# Design review: a minibinder for a Dreissena polymorpha C1q domain-containing protein

## The starting design and how it sat

The starting design was a 75-residue minibinder directed at a C1q domain-containing protein from the zebra mussel, Dreissena polymorpha. All structures and binding outcomes here were computed, and none was measured.

Target sequence: MGQTSKELEILREGSVVPLIMFHARLQHSGTTFTYATNEDVKFNTVLVNEGGVYDPVTGHFTASVAGVYMFTVQYCPISGQKAYFEIVHEDKPVQRSRQGDPSYYLCVTMQVFAKISIGDNVWVRCTSSSAVYQNDVYYWNSFSGLLIRA

Starting binder sequence: GELPPPPTFTVDKNGKPNTALIDVLIDAAEHAELFESEESRQAHRRDLEAGLAFARKHGQTDYVAQLEAALKRVQ

Modelled complex:
């Protein structure tokens, strides 16, 4: 009786993943942002920062817990312009996309799962001249991360 | 820090007005309750006014009517 209950408790505790999560977007509404090649994207409006892992001044996530993380980026190129972004882990790209449409403002979401060590940085970097539009209603340019397995 | 610039209304290489931004502004105005602040609402009103001027300049009569209606929604 007590041995089996103790084993279940140990297994349950071993499967608990600490809440490490951030979600940030570009600031303001009705604004444009342009980026040069190799410029880091600084999502300055912090909506969620569980664990204090995201720094809006640098735009970097820094891991306080090692594990597998999901990172998601949404960006919204200006009609007739393009945007070229990558998710970067310790200076190496782990996801890339580009988007642009001559006639429409469209948003693109890109996502990656990555194994992250304690102290590692993850951020978003522009790879070629890019322009995005930010609006409160339907044009959120955002960066998010979530620890899914420690 | 300076505030990021607003979007601009453009024409293509043949002088045809690009209406994509007008469409965005009208659509967002239909959901004005989703603006996060009064500052954002006022920024959107300024963009709608600029769009109205652009639409008038380029003879876009249907867009003029829609932009006037959109301004009433974002009071």
């Amino acid at each position: 009786m007590g041995q089996t209950s103790k084993e279940l408790e140990i297994l349950r505790e071993g499967s608990v993943v600490p809440l490490i999560m951030f979600h940030a977007r570009l600031q303001h509404s009705g604004t444009t942002f342009t980026y040069a090649t190799n410029e880091d994207v600084k999502f300055n409006t912090v909506l969620v920062n569980e664990g204090g892992v995201y720094d809006p001044v640098t735009g970097h996530f820094t891991a306080s817990v090692a594990g597998v993380y999901m990172f998601t980026v949404q960006y919204c190129p200006i009609s007739g312009q393009k945007a070229y972004f990558e998710i970067v882990h310790e200076d190496k790209p782990v996801q890339r996309s580009r988007q642009g449409d001559p006639s429409y403002y469209l948003c693109v979401t890109m996502q990656v799962f990555a194994k992250i060590s304690i102290g590692d940085n993850v951020w978003v970097r522009c790879t070629s001249s890019s322009a995005v539009y930010q609006n409160d209603v339907y044009y959120w340019n955002s960066f998010s991360g979530l620890l899914i397995r420690a | 820090g300076e505030l990021p610039p607003p979007p601009t209304f453009t024409v293509d290489k043949n002088g045809k007005p690009n209406t994509a931004l007008i469409d965005v502004l009208i659509d967002a105005a239909e959901h004005a309750e989703l603006f996060e602040s009064e500052e954002s609402r006022q920024a959107h009103r300024r963009d709608l006014e600029a769009g109205l001027a652009f639409a008038r300049k380029h003879g876009q009569t249907d867009y003029v009517a829609q932009l006037e209606a959109a301004l009433k929604r974002v009071q």

The binder's proline-rich N-terminal strand ran along target H28 and T31 to F33, pairing with the backbone of T32. Its first helix lay across target Y105, Y133 and Y139. The following loop covered target V137 and Y138, and both that loop and the second helix hydrogen-bonded to target D136.

Each mutant was made from, and compared with, the parent, meaning the best design up to that point. All replacements are in the binder.

## The strand and the loop between the helices

The model's verdict on P4->M + E36->Y was severely impaired binding. Strand residue P4 had rested against target H28, T31 and F33; methionine instead met target T32 and took over the backbone pairing from binder P5, suggesting that the strand had slipped. In the loop, Y36 kept the backbone bond to target D136, but binder L34 lost target Y138. Neither replacement was tested alone.

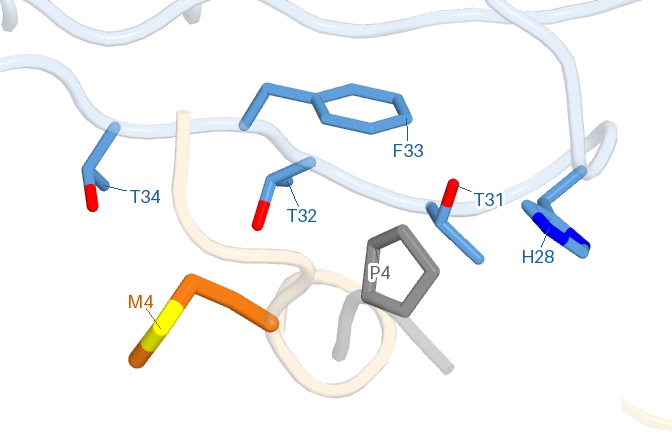
P4->M near target H28 and T31 to T34, with the old side chain gray, the new one orange and target residues blue. Only one of the repeated predictions is pictured each time, with dashes for its possible hydrogen bonds; the description keeps to bonds found in a majority of the models.

Carrying P4->N + H31->L, the modelled complex appeared less stable than the parent's. Asparagine also abandoned the proline's contacts, hydrogen-bonding to target T32 and T34 instead. Loop residue L31 touched target V137 and Y138 but could not make the histidine's hydrogen bond to Y138, and binder L34 again lost that ring. Either replacement could have been responsible.

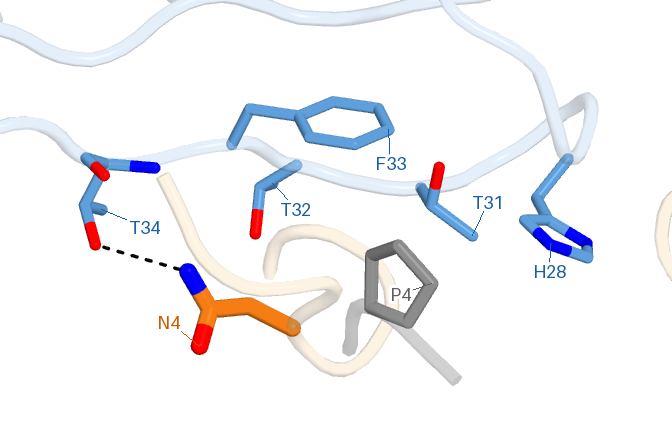
P4->N near target H28 and T31 to T34.

## The helices and their surroundings

The prediction for V24->L + S40->E was much worse binding. The model could not place this mutant reliably. In the first helix, V24 had sat among target Y105, Y133 and Y139; in the second, S40 had hydrogen-bonded to target D136. Leucine may have crowded the rings, and glutamate may have repelled the aspartate.

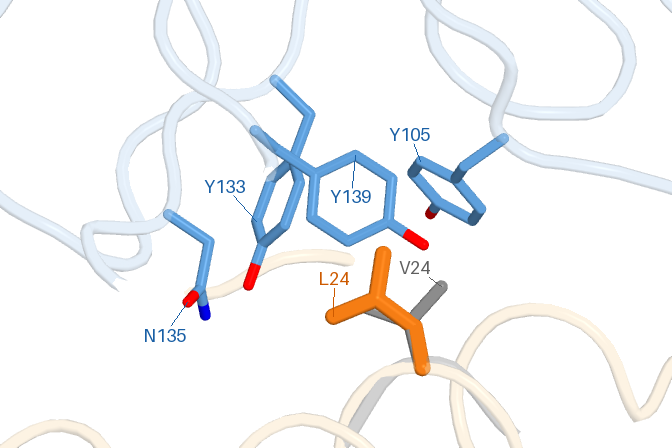
V24->L near target Y105, Y133, N135 and Y139.

With A20->L, predicted affinity fell sharply. The alanine, in the first helix, had lain against target Y105, and with leucine no dependable binding arrangement emerged. Since this was the only replacement, the helix probably approached the ring too closely to admit a large side chain.

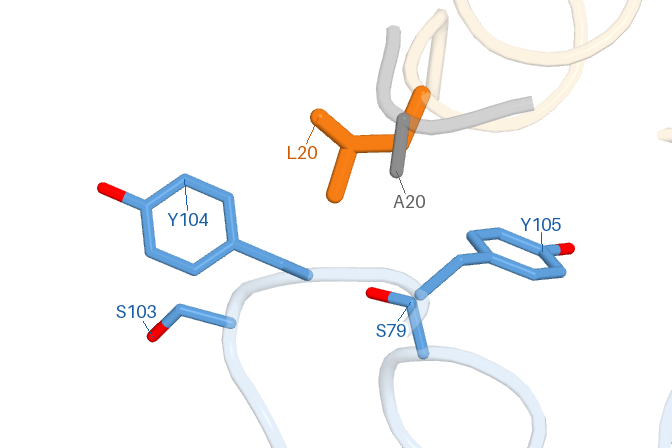
A20->L near target S79, S103, Y104 and Y105.

Bearing P6->A, the binder was predicted to bind less strongly. P6, just past the strand, had only grazed target G30, T31 and T32, and alanine made no lasting contact. Yet binder L3 lost target H28, P4 lost target F33, and P5 lost its backbone pairing with target T32. The rigid proline may have held its neighbours in position.

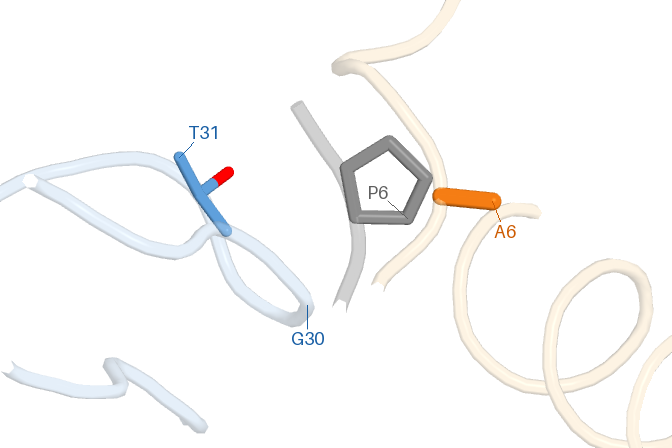
P6->A near target G30 and T31.

Under L21->M + D27->V, the computed interface became weaker. Both first-helix positions gained contact: M21 added target Y133 to Y105, and V27 settled against target Y138, which the aspartate had only skimmed. However, the strand lost the same contacts as with P6->A, which may have outweighed those gains.

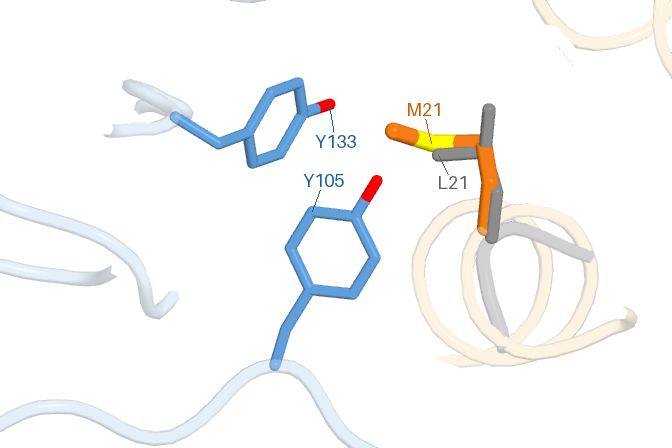
L21->M near target Y105 and Y133.

The model returned greatly impaired binding for V24->A + L25->A. It found no convincing placement for the binder. Shortening V24 presumably left a gap among the target tyrosines. L25 had hardly reached target Y133, though it may have supported the binder's own fold.

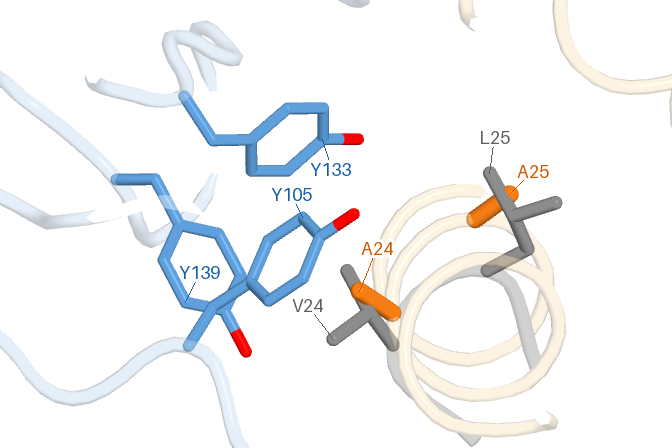
V24->A + L25->A near target Y105, Y133 and Y139.

## The strand and the flanking loops

With P5->A + H31->K, the predicted complex appeared more stable than the parent's. A5 kept the backbone pairing with target T32, though P5's additional bond to that residue disappeared. K31 gave up the histidine's bond to target Y138 and only brushed it and V137. Elsewhere, binder D27 met target Y138 and H44 hydrogen-bonded to target N135, while L3 and P4 left target H28 and P7 left target T32. The binder may have reseated more favorably, but the credit could not be divided. This mutant became the parent.

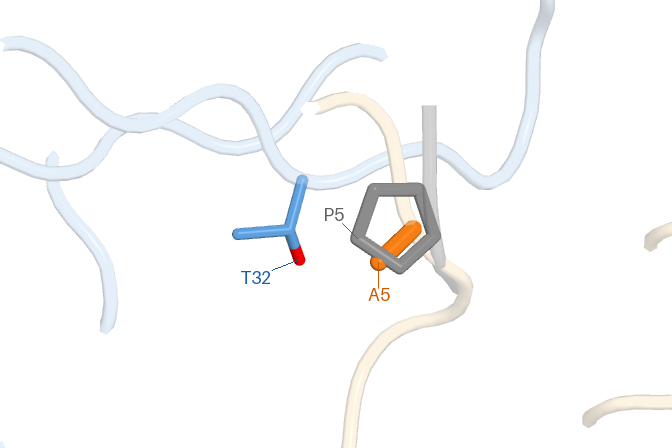
P5->A beside target T32.

N18->S + L34->I was expected to bind far worse. The loop residues N18 and L34 had respectively hydrogen-bonded to target S79 and touched target V137, and neither replacement held a contact. Serine probably lacked the reach, and isoleucine branches differently from leucine. Binder K31 moved onto target V137 and E36 formed a salt bridge with target R25, but E36 no longer lay against target D136 and H44 lost target N135.

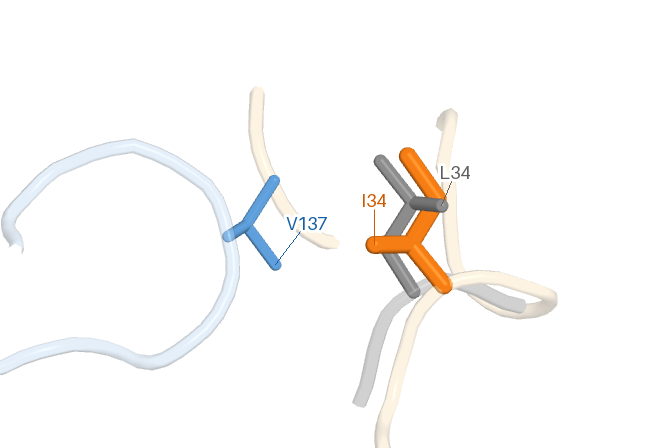
L34->I beside target V137.

When L21->F was introduced, modelled affinity dropped. Like methionine earlier, phenylalanine reached from the first helix to target Y133 as well as Y105. No contact was lost, so the contacts did not explain the decline; the larger ring may have fitted awkwardly.

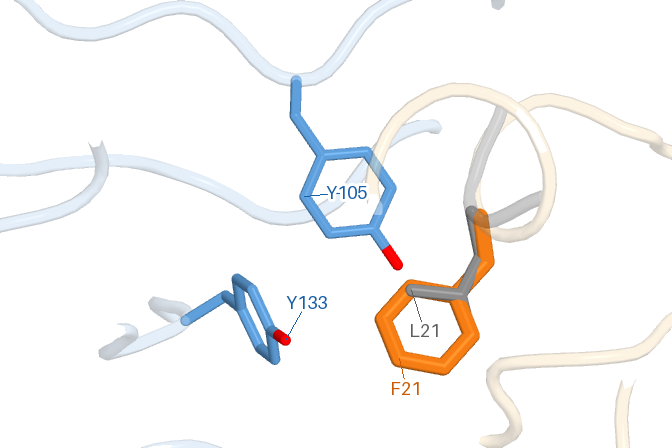
L21->F near target Y105 and Y133.

Bearing E2->R, the binder had about the same predicted binding strength. Near the N-terminus, the glutamate had made only glancing contact with target T34 and E39. Arginine hydrogen-bonded to both through its backbone, so these bonds did not directly use the reversed charge. The parent was retained.

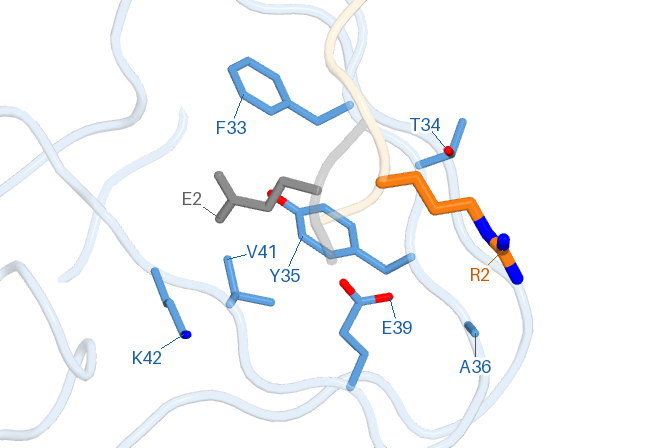
E2->R near target F33, T34, Y35, A36, E39, V41 and K42.

## Around target N135, D136 and V137

Under N18->T + H44->Y, the predicted interface became far weaker. The binder's position was too uncertain to read contacts from. Loop residue N18 had bonded to target S79, and second-helix residue H44 to target N135. Threonine is shorter than asparagine and tyrosine longer than histidine, so either could have missed its partner.

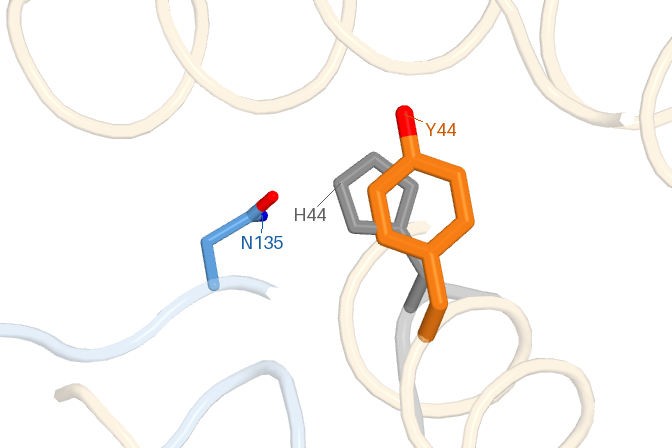
H44->Y beside target N135.

For F35->L + S40->T, the model indicated heavily impaired binding. L35 still touched target V137 from the loop, but T40 merely skirted target S29 and D136, without the serine's hydrogen bond. Binder E36 also lost target D136, and H44 lost target N135. Threonine's extra methyl group or the missing aromatic ring may have unsettled this polar cluster.

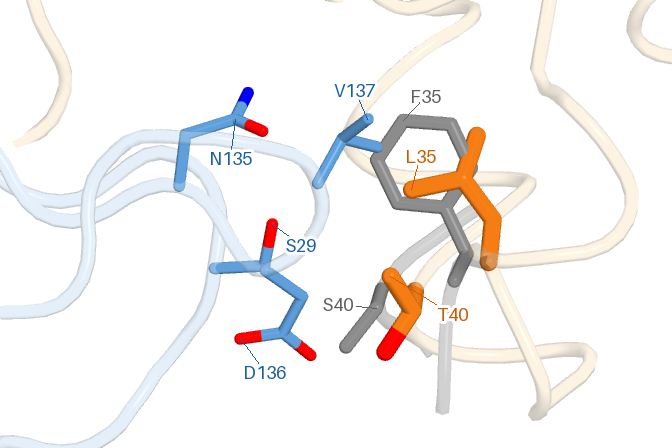
F35->L + S40->T near target S29, N135, D136 and V137.

## The strand and the helical face

Carrying P4->A, the computed complex appeared more stable than the parent's. Alanine stayed against target F33 and released T31, while binder L3 gained a backbone hydrogen bond with target T34. Removing the proline ring probably let the strand pair further along the target. Methionine and asparagine had both moved off F33, perhaps because of their size, although they were tested with other replacements and on an earlier parent. P4->A was carried forward.

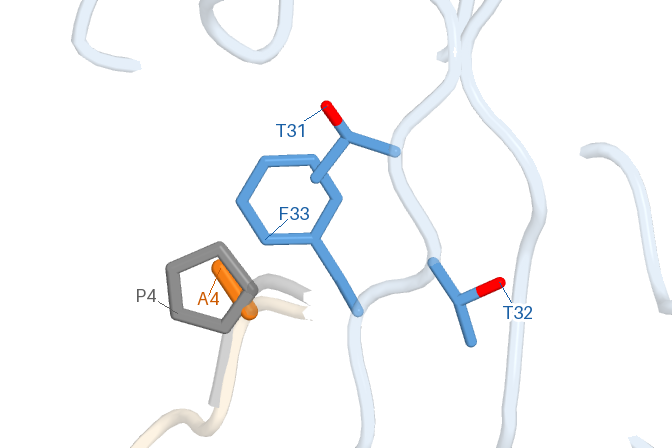
P4->A near target T31, T32 and F33.

The forecast for L3->F + S40->F was much poorer binding. No trustworthy complex was obtained. L3 had paired with target T34 through its backbone, which phenylalanine could in principle also do. S40 had used its hydroxyl to bond to target D136, making the bulky, nonpolar ring there the likelier, though unproven, cause.

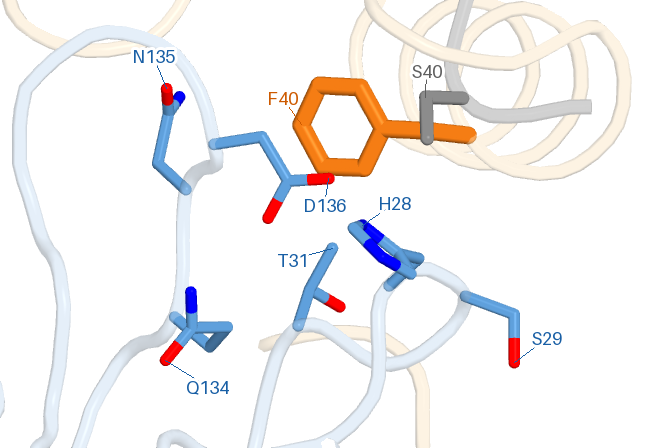
S40->F near target H28, S29, T31, Q134, N135 and D136.

After V24->I, predicted affinity declined. Isoleucine kept target Y105 and Y139 but lost Y133, and an extra bond from the backbone of binder A5 to target T32 did not compensate. Together with the leucine and alanine mutants, this suggested that the space between the rings closely matched valine.

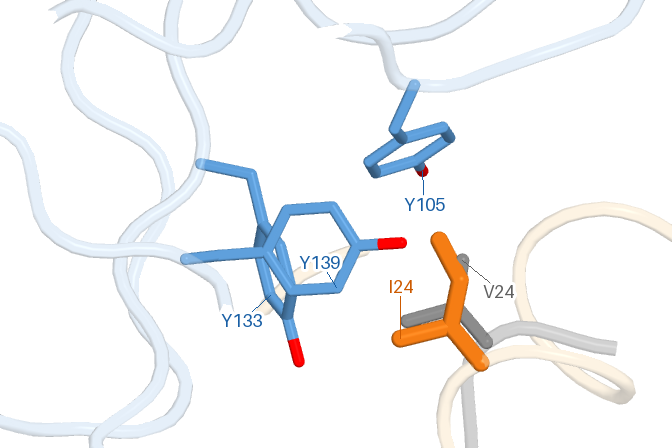
V24->I near target Y105, Y133 and Y139.

Bearing F35->Y, the binder was expected to bind far less strongly. The new loop tyrosine kept target V137 and also reached target S29 and D136, but binder H44 lost its bond to target N135. The added hydroxyl may have intruded on the neighbouring polar contacts.

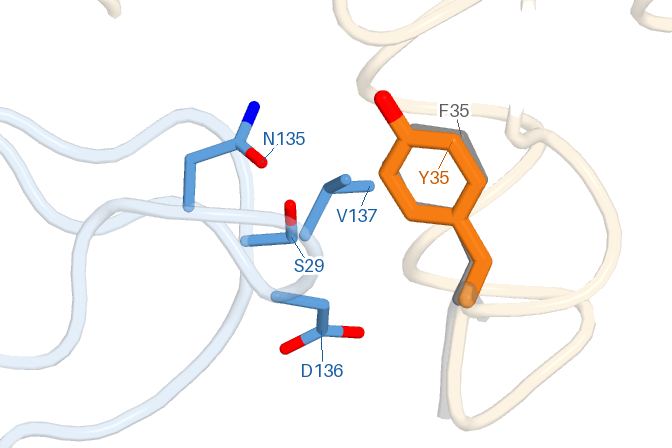
F35->Y near target S29, N135, D136 and V137.

## The resulting design

The best design combined P4->A + P5->A + H31->K. It was predicted to bind far better than the start, and its interface was modelled with confidence. In that model, binder E2 also contacted target F33, Y35 and E39, and binder R46 hydrogen-bonded to the backbone of target G30.

Final binder sequence: GELAAPPTFTVDKNGKPNTALIDVLIDAAEKAELFESEESRQAHRRDLEAGLAFARKHGQTDYVAQLEAALKRVQ

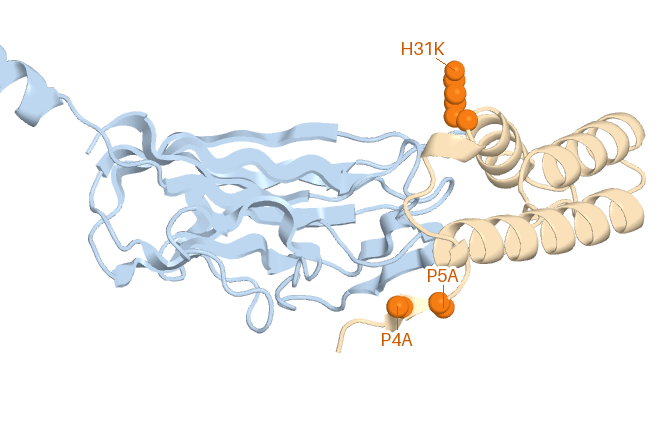
The whole final complex, with the target pale blue, the binder pale orange and side chains differing from the start as orange spheres.

## What this target wants

Along target T32 to T34, the predictions favored a binder strand paired through the backbones of positions 3 and 5, with a small alanine at 4 against target F33. Proline was worth keeping at 6, whereas position 2 tolerated either charge.

Against target Y105, Y133 and Y139, they favored closely fitted aliphatic side chains on the binder: A20, L21 and V24. Enlarging any of these lowered predicted binding, even when it added contacts.

Around target V137, the predictions favored keeping the nonpolar binder residues L34 and F35 and avoiding tyrosine at 35. They also favored retaining the hydrogen bonds from binder S40 and the E36 backbone to target D136, from H44 to target N135, and from N18 to target S79, although that evidence came from paired replacements. Every mutant with a larger residue at position 40 fared far worse in the model, so the small, polar serine remained the favored choice there.